Engineer: The target is a nucleotidyltransferase domain-containing protein from the TACK group.

Target sequence: MSPWHLGVLTMPLRSLNGLRELFLRRRAELIKRQDELFSEFTRKITCKYRKCSIVLFGSRARGTHVSYSDYDVAVIFEKISDGFKLIEELRRLKPRGFSLDLIVFELKDLEDPLVKKMLSDCVILYDALKVSNILEKKINK

Starting nanobody, numbered sequentially along the chain: QLQLVESGGGLVQAGGSMRLSCAASRNIISYIMGWHRQAPGKQRELVAKIYGGYTDYADSVKGRFTISRDNTKNTVYLQMNSLKVEDTAVYYCAARTFSGDADYWGQGTQVTVSS

Co-folded model of the target and the binder:
Amino acid sequence: MSPWHLGVLTMPLRSLNGLRELFLRRRAELIKRQDELFSEFTRKITCKYRKCSIVLFGSRARGTHVSYSDYDVAVIFEKISDGFKLIEELRRLKPRGFSLDLIVFELKDLEDPLVKKMLSDCVILYDALKVSNILEKKINK
Amino acid sequence: QLQLVESGGGLVQAGGSMRLSCAASRNIISYIMGWHRQAPGKQRELVAKIYGGYTDYADSVKGRFTISRDNTKNTVYLQMNSLKVEDTAVYYCAARTFSGDADYWGQGTQVTVSS
Repeated sequence: MSPWHLGVLTMPLRSLNGLRELFLRRRAELIKRQDELFSEFTRKITCKYRKCSIVLFGSRARGTHVSYSDYDVAVIFEKISDGFKLIEELRRLKPRGFSLDLIVFELKDLEDPLVKKMLSDCVILYDALKVSNILEKKINK
Repeated sequence: QLQLVESGGGLVQAGGSMRLSCAASRNIISYIMGWHRQAPGKQRELVAKIYGGYTDYADSVKGRFTISRDNTKNTVYLQMNSLKVEDTAVYYCAARTFSGDADYWGQGTQVTVSS
């Protein structure tokens, strides 16, 4: 009788660990592929917009994410002339294969307490504008 | 899932003013927020949109309507001045994700401008 037909039959502990190991390995492989696609995206941004900073926040920055979690990204510019045109241009750079929540900011937006809180646990991916100094100062503990 | 609830509609005399509000169920900073309207027998049209500090308007309302947002209240506003009978419509709040893959819509609020 298959263990699937008997509710009281024990599965070998090694078999349960084996299934868990396979699940974790496949999840890790998926996340790694997503990270590769995300890195391609950020590289395309920096190739097109040399004077910007790129910041990852949310669960992926904290390391608490699952495979279906968004990449929460802020792209910061010194000045933006047309935010709608910019967001459309950035959207066209995104490859398929990961979920993205992207925000654009001007440098002055980093003075807003709501933005400071949003970026409090961020990872800085690219920093031509030196926002690392601003975010450290503005996130005083 | 983002939920949007409009309020502030009603009856107003031509030349009058009205402010619509749209309350969002969560943070709206990353969304393109907009107001659309649908008059009887017409297709729904974009009236105004806002992303961060950037706004854009349909030609028919430019100079009369102002879209704004309060991120601390997760709320978007449409201030409508110098109202005309042709502004009569159901007004819908909408949100679009960065990817453009998902749009969220409110249930709408009626605005009726009488002569």

Analyst: Every structure and every effect on binding described here comes from computational prediction, not from measurement.

Engineer: Tell me whether the Ile29Met candidate gains or loses affinity for the target.

Analyst: It gains predicted affinity, and Met29 is carried forward. In the binder's CDR1, Ile29 rests against the target's Ile103, Phe105, Leu114 and Met118. Methionine keeps these contacts except Phe105, while binder Tyr51 gains a hydrogen bond to the backbone of target Leu102. A flexible, unbranched side chain may settle more easily into this hydrophobic patch.

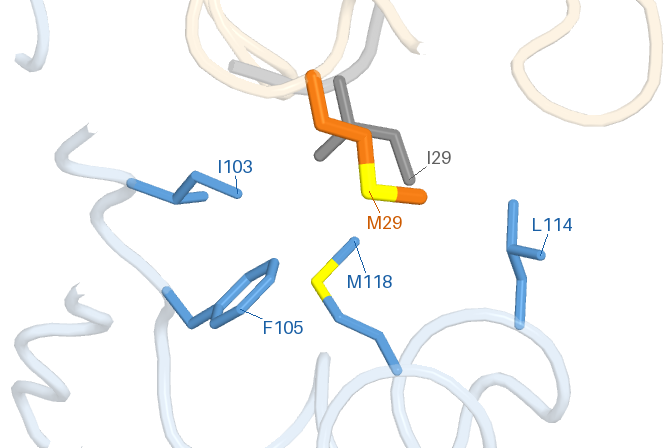
Ile29Met, with the old side chain in gray, the new one in orange, and target Ile103, Phe105, Leu114 and Met118 in blue. Throughout, dashed lines are the polar contacts of just the one model drawn; the text counts only contacts that most of the models share.

Engineer: Does Gly53Arg improve complementarity at the interface?

Analyst: Yes, predicted binding improves, so Arg53 joins Met29 in the best design so far. Glycine at this CDR2 position makes no lasting contact. Arginine forms salt bridges with target Glu106 and Asp109 and lies against Lys108. Pairing with the acidic residues apparently outweighs repulsion from that lysine.

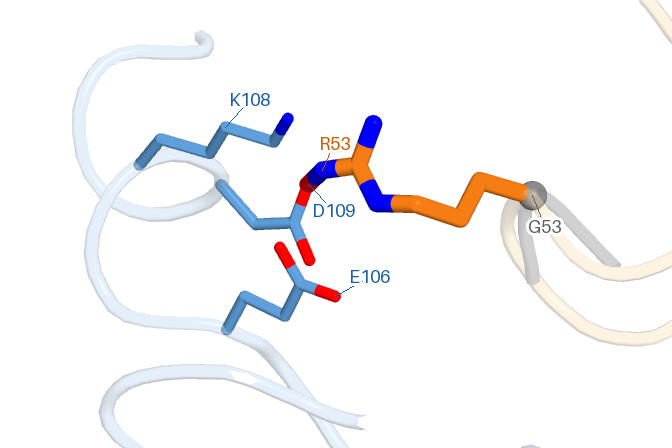
Gly53Arg with target Glu106, Lys108 and Asp109.

Engineer: Is Ser99Tyr in the binder good or bad news for binding?

Analyst: It is predicted to be bad news, and serine stays. This CDR3 serine touches target Lys94, whereas tyrosine also reaches Arg91 and Leu100. The contacts don't explain the loss, but touching more of the target is evidently no guarantee of a better design.

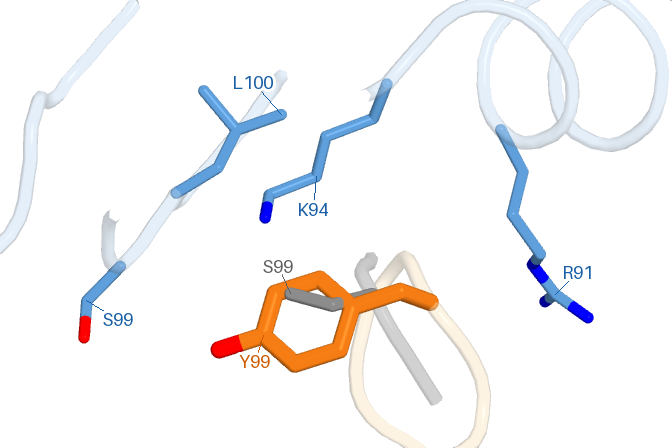
Binder Ser99Tyr with the target's Arg91, Lys94, Ser99 and Leu100.

Engineer: Is the interaction likely to be reinforced by Phe98Tyr?

Analyst: No, it is predicted to be undermined. Phe98, in CDR3, nestles among the target's helix residues Ile87, Leu90 and Arg91 and strand residues Leu100 and Leu102, with a backbone hydrogen bond to Arg91. Tyrosine keeps the bond but loses Leu90 and Leu100. Its hydroxyl probably fits poorly in this largely hydrophobic pocket.

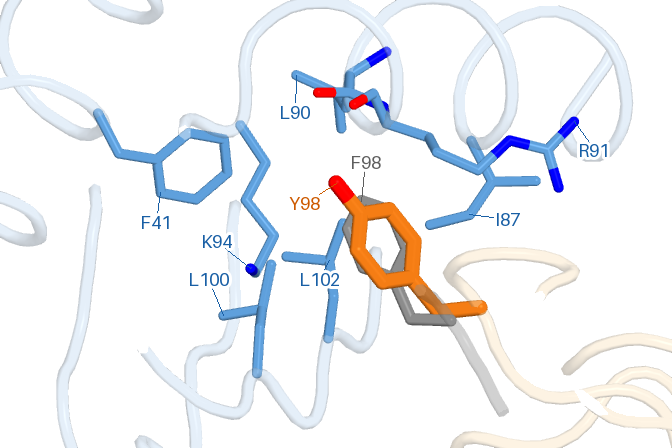
Phe98Tyr with target Ile87, Leu90, Arg91, Leu100 and Leu102.

Engineer: True or false: the Tyr54Val candidate would outperform the best design so far.

Analyst: False, it is expected to underperform by a wide margin. Tyr54, in CDR2, lies across target Ile80, Gly83 and Phe84, where a loop meets a helix, and hydrogen-bonds to Glu106. With valine, the binder cannot be placed reliably, so its new contacts are uncertain. Valine may be too short to cover that surface.

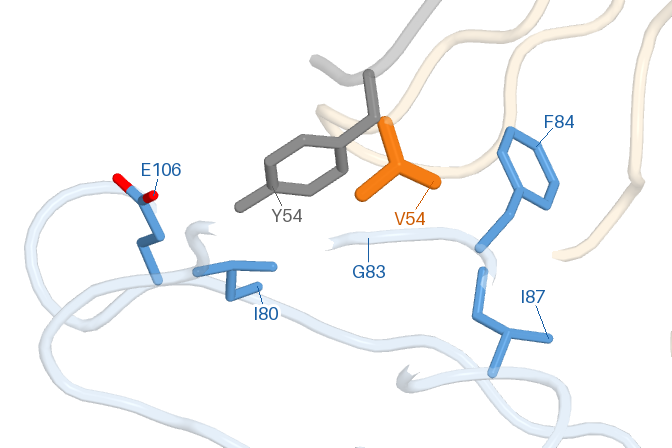
Tyr54Val with target Ile80, Gly83, Phe84, Ile87 and Glu106.

Engineer: Does Tyr54Gly gain or lose affinity?

Analyst: It loses a great deal of predicted affinity, and again no dependable binding arrangement emerges. Glycine removes both the ring that covers target Ile80, Gly83 and Phe84 and the hydroxyl that reaches Glu106. It could also make CDR2 floppier.

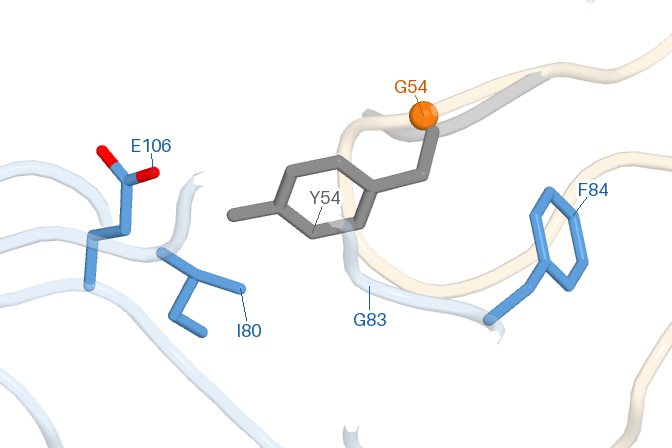
Tyr54Gly laid onto the earlier design's pose, with target Ile80, Gly83, Phe84 and Glu106.

Engineer: Does Lys49Glu make the interface more complementary?

Analyst: No, modelled binding worsens sharply. Lys49, in CDR2, leans on target Phe84, while the glutamate candidate has no trustworthy placement. An aromatic face generally welcomes a long, positively charged side chain more than a shorter, negative one, which may be the reason.

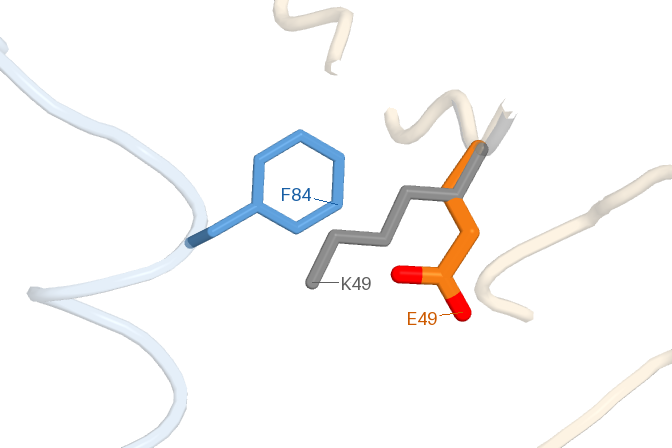
Lys49Glu laid onto the earlier design's pose, with target Phe84.

Engineer: Is Tyr51Ile good or bad news for the binder?

Analyst: The prediction is very bad news. Tyr51, in CDR2, contacts target Phe84, Ile87 and Val104 and hydrogen-bonds to the backbone of Leu102 and Val104. With isoleucine the binder docks differently, and this position meets target Ile103, Leu114 and Met118, the patch otherwise occupied by binder Met29. That suggests tyrosine helps set the orientation of the whole nanobody.

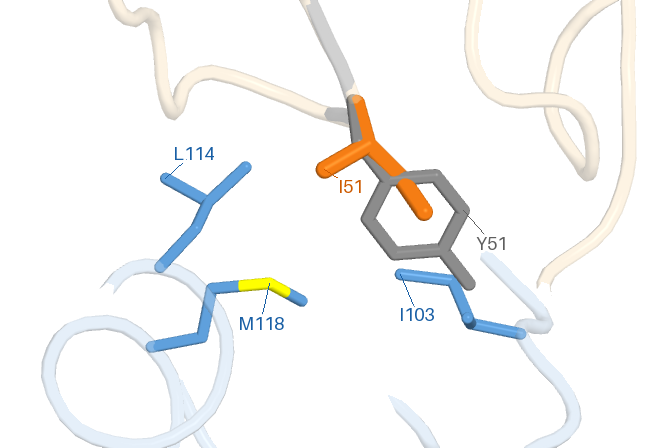
Tyr51Ile with the old binder laid onto the new pose, beside target Ile103, Leu114 and Met118.

Engineer: Is Tyr54Leu likely to reinforce the interaction?

Analyst: No, it is expected to undermine it severely. Leucine keeps target Gly83 and Phe84 and picks up Ile87, but gives up Ile80 and the hydrogen bond to Glu106. Binder Met29 regains target Phe105 without rescuing the candidate. Hydrophobic character alone seems insufficient at position 54.

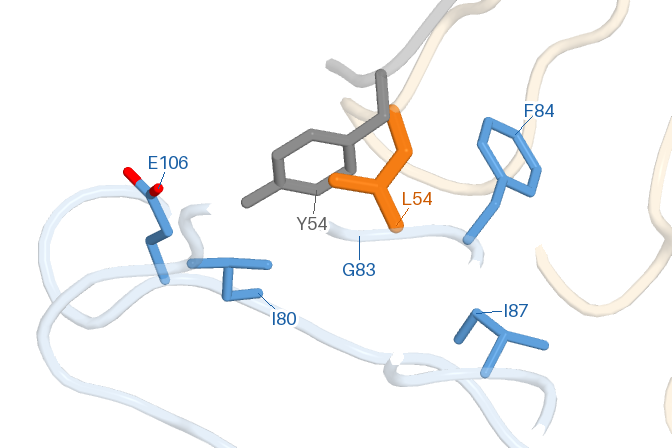
Tyr54Leu with target Ile80, Gly83, Phe84, Ile87 and Glu106.

Engineer: True or false: Tyr54Trp would outperform the best design so far.

Analyst: True, it is predicted to bind better, and Trp54 is carried forward with Met29 and Arg53. Tryptophan covers target Ile80, Gly83 and Phe84 and extends to Asp82, though the hydrogen bond to Glu106 goes. Elsewhere, binder Tyr51 loses its bond to target Leu102, and binder Ser30 and Asp56 ease away from target Ile103 and Phe84, respectively. Given how valine, glycine and leucine fare, a broad aromatic ring appears to matter more here than tyrosine's hydroxyl. Target Gly83, having no side chain, may leave room for a flat ring to lie close.

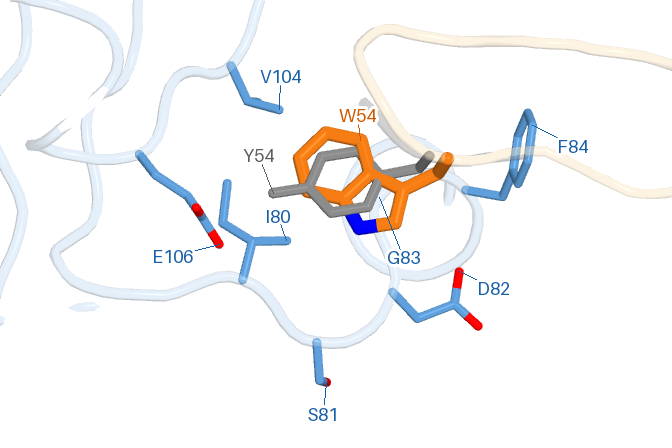
Tyr54Trp with target Ile80, Asp82, Gly83, Phe84 and Glu106.

Engineer: Tell me whether Asp56Leu gains or loses affinity.

Analyst: Neither; predicted affinity is about the same, so aspartate stays. This CDR2 residue now only grazes target Phe84, and leucine does likewise. The position is probably too peripheral for a hydrophobic side chain to pay off.

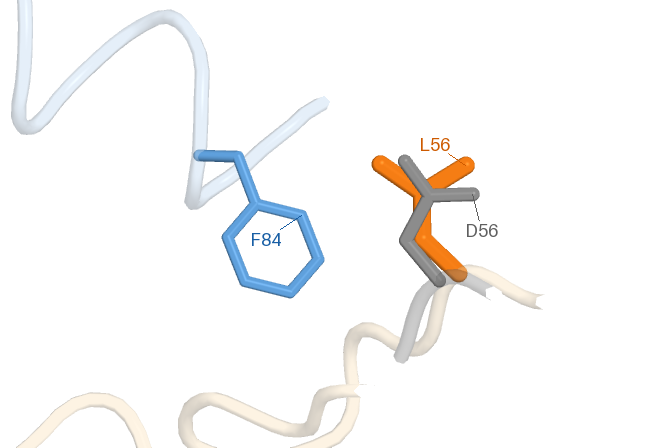
Asp56Leu with target Phe84.

Engineer: Does Tyr51Gln improve the fit to the target?

Analyst: No, computed binding worsens. Glutamine still touches target Phe84 and Ile87, but loses both the packing against Val104 and the hydrogen bond to its backbone. Contact with target Ile103 also passes from binder Met29 to Ser30. Glutamine can form hydrogen bonds, but presumably lacks the reach and rigidity with which tyrosine bridges helix and strand.

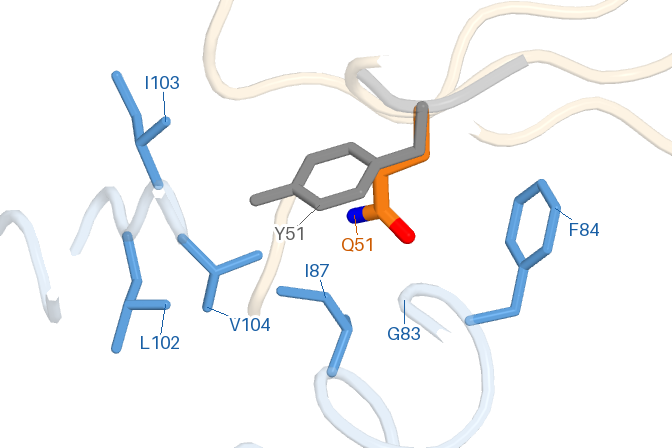
Tyr51Gln with target Phe84, Ile87, Ile103 and Val104.

Engineer: Would Phe98Met be good or bad news for binding?

Analyst: Bad news, according to the prediction. Methionine retains target Ile87 and Leu102 but loses Leu90, Leu100 and Arg91, including the backbone hydrogen bond. Binder Ser30 again replaces Met29 against target Ile103. A slender chain seems unable to fill the pocket as the phenyl ring does.

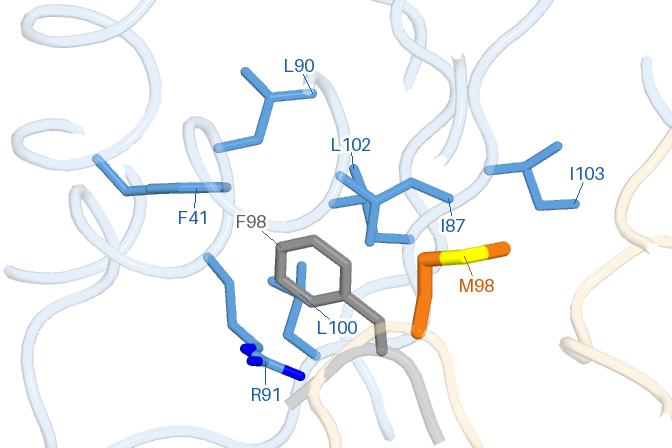
Phe98Met with target Ile87, Leu90, Arg91, Leu100 and Leu102.

Engineer: Is the interaction likely to be strengthened by Ser30Phe?

Analyst: No, it is expected to remain much as it is, and serine stays. Ser30, in CDR1, hydrogen-bonds to target Asp101. Phenylalanine trades that bond for packing against target Phe57, Asp72, Asp101 and Ile103, while binder Met29 loses Ile103. The gains and losses may simply cancel.

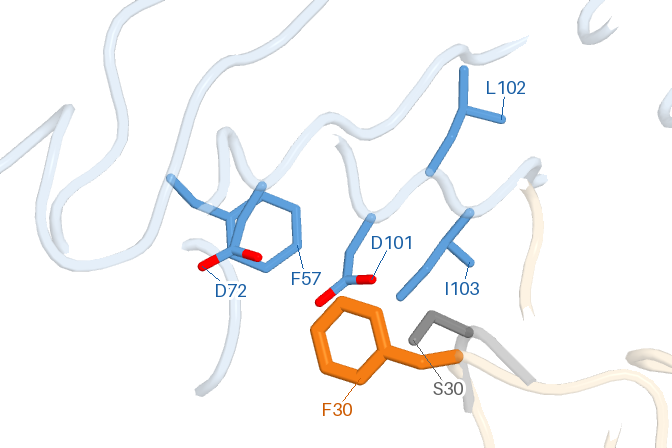
Ser30Phe with target Phe57, Asp72, Asp101 and Ile103.

Engineer: True or false: Lys49Arg would bind better than the best design so far.

Analyst: False, the prediction is roughly a tie, so lysine stays. Both side chains rest on target Phe84, and with arginine binder Asp56 also closes in on that ring. Set beside the glutamate result, this suggests that either long, positive side chain will serve.

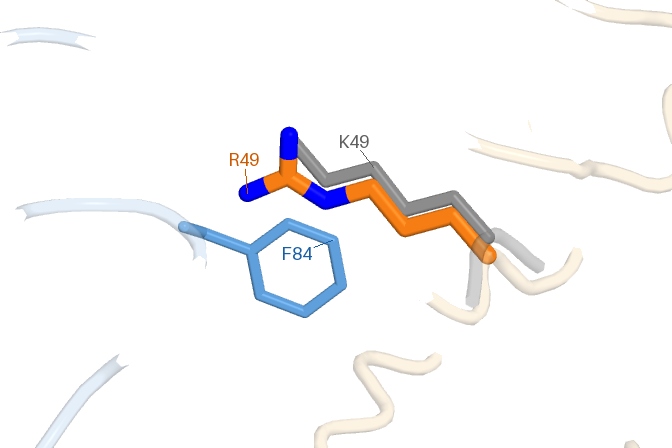
Lys49Arg with target Phe84.

Engineer: Does the Phe98Ile candidate gain or lose affinity?

Analyst: It loses predicted affinity. Isoleucine keeps target Ile87, Leu102 and the backbone hydrogen bond to Arg91, but no longer packs against Leu90, Arg91 or Leu100. Binder Ser30 and Ile32 pick up target Ile103 and Ile87, respectively, yet binder Tyr51 loses its packing against target Val104, and binder Arg96 comes near the like charge of target Arg91. As with methionine, incomplete filling of the pocket is a plausible cause.

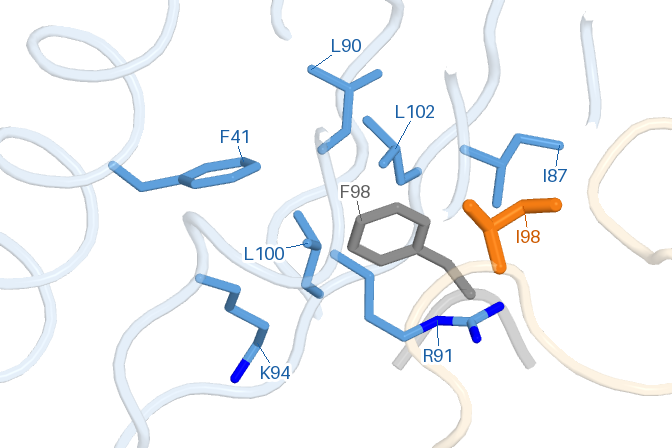
Phe98Ile with target Ile87, Leu90, Arg91, Leu100 and Leu102.

Engineer: Does Arg53Lys improve complementarity?

Analyst: No, modelled binding is essentially unchanged, and arginine stays. In the best design so far, Arg53 forms a salt bridge with target Glu106 and sits near the positive Lys108. Lysine keeps the bridge without that close approach, while binder Met29 loses target Ile103. A positive charge within reach of Glu106 seems to be what counts.

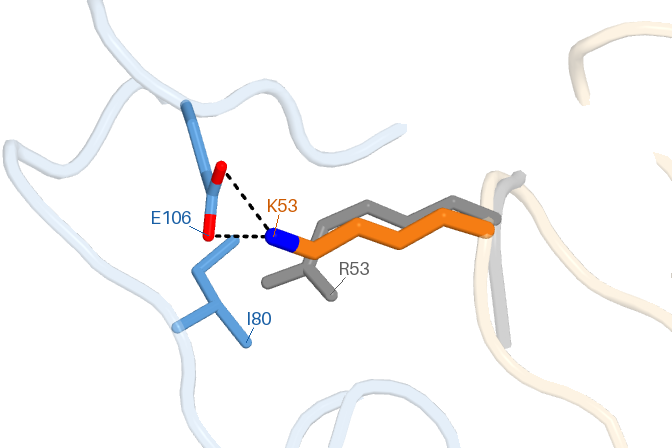
Arg53Lys with target Ile80 and Glu106.

Engineer: Is Ile32Leu good or bad news for binding?

Analyst: It is predicted to be neither, so isoleucine stays. Ile32, in CDR1, only brushes target Phe84, Ile87 and Arg91. Leucine sits more firmly against Phe84, but this modest reshaping apparently adds little.

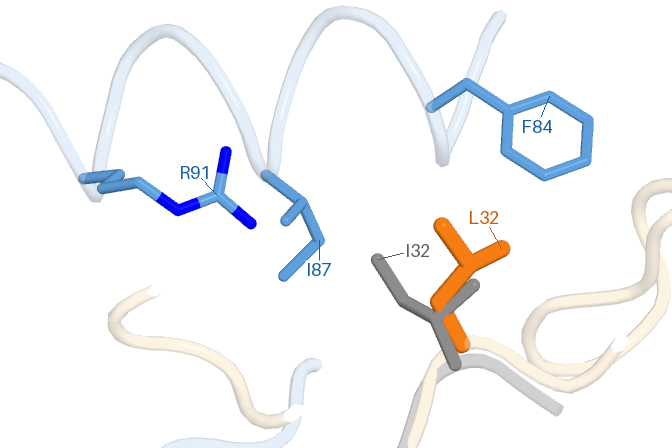
Ile32Leu with target Phe84, Ile87 and Arg91.

Engineer: Which design comes out best overall?

Analyst: The one with the substitutions Ile29Met/Gly53Arg/Tyr54Trp. It is predicted to bind far better than the starting nanobody, and its interface is modelled with confidence.

Its sequence: QLQLVESGGGLVQAGGSMRLSCAASRNIMSYIMGWHRQAPGKQRELVAKIYGRWTDYADSVKGRFTISRDNTKNTVYLQMNSLKVEDTAVYYCAARTFSGDADYWGQGTQVTVSS

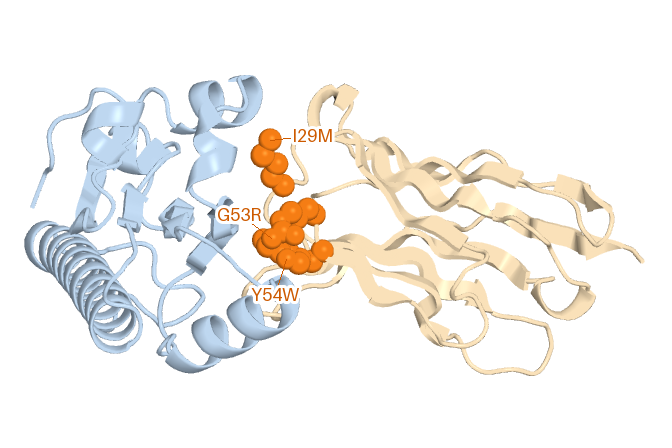
The whole final complex, with the target in pale blue, the binder in pale orange and the Ile29Met/Gly53Arg/Tyr54Trp side chains as orange spheres.

Engineer: What does this target want from a binder?

Analyst: The predictions favor an interface carried by aromatic side chains at binder positions 51, 54 and 98, each with its own preference. Position 51 suits tyrosine, which packs against the target's Phe84 and Ile87 while bonding to the backbone of Val104. Position 54 suits a broad ring over target Ile80, Gly83 and Phe84, with tryptophan ahead of tyrosine. Position 98 suits phenylalanine in the hydrophobic pocket between helix and strand.

Around these, they favor methionine over isoleucine at binder position 29, against target Ile103, Leu114 and Met118. They also favor lysine or arginine both at position 49, against target Phe84, and at position 53, near target Glu106. The substitutions tried at binder positions 30, 32 and 56 make little predicted difference.

What they disfavor in the binder is removing the ring at 51, 54 or 98, adding a hydroxyl to Phe98, placing glutamate at 49, or enlarging Ser99 to tyrosine. Matching shape and charge to each patch appears to count for more than adding contacts.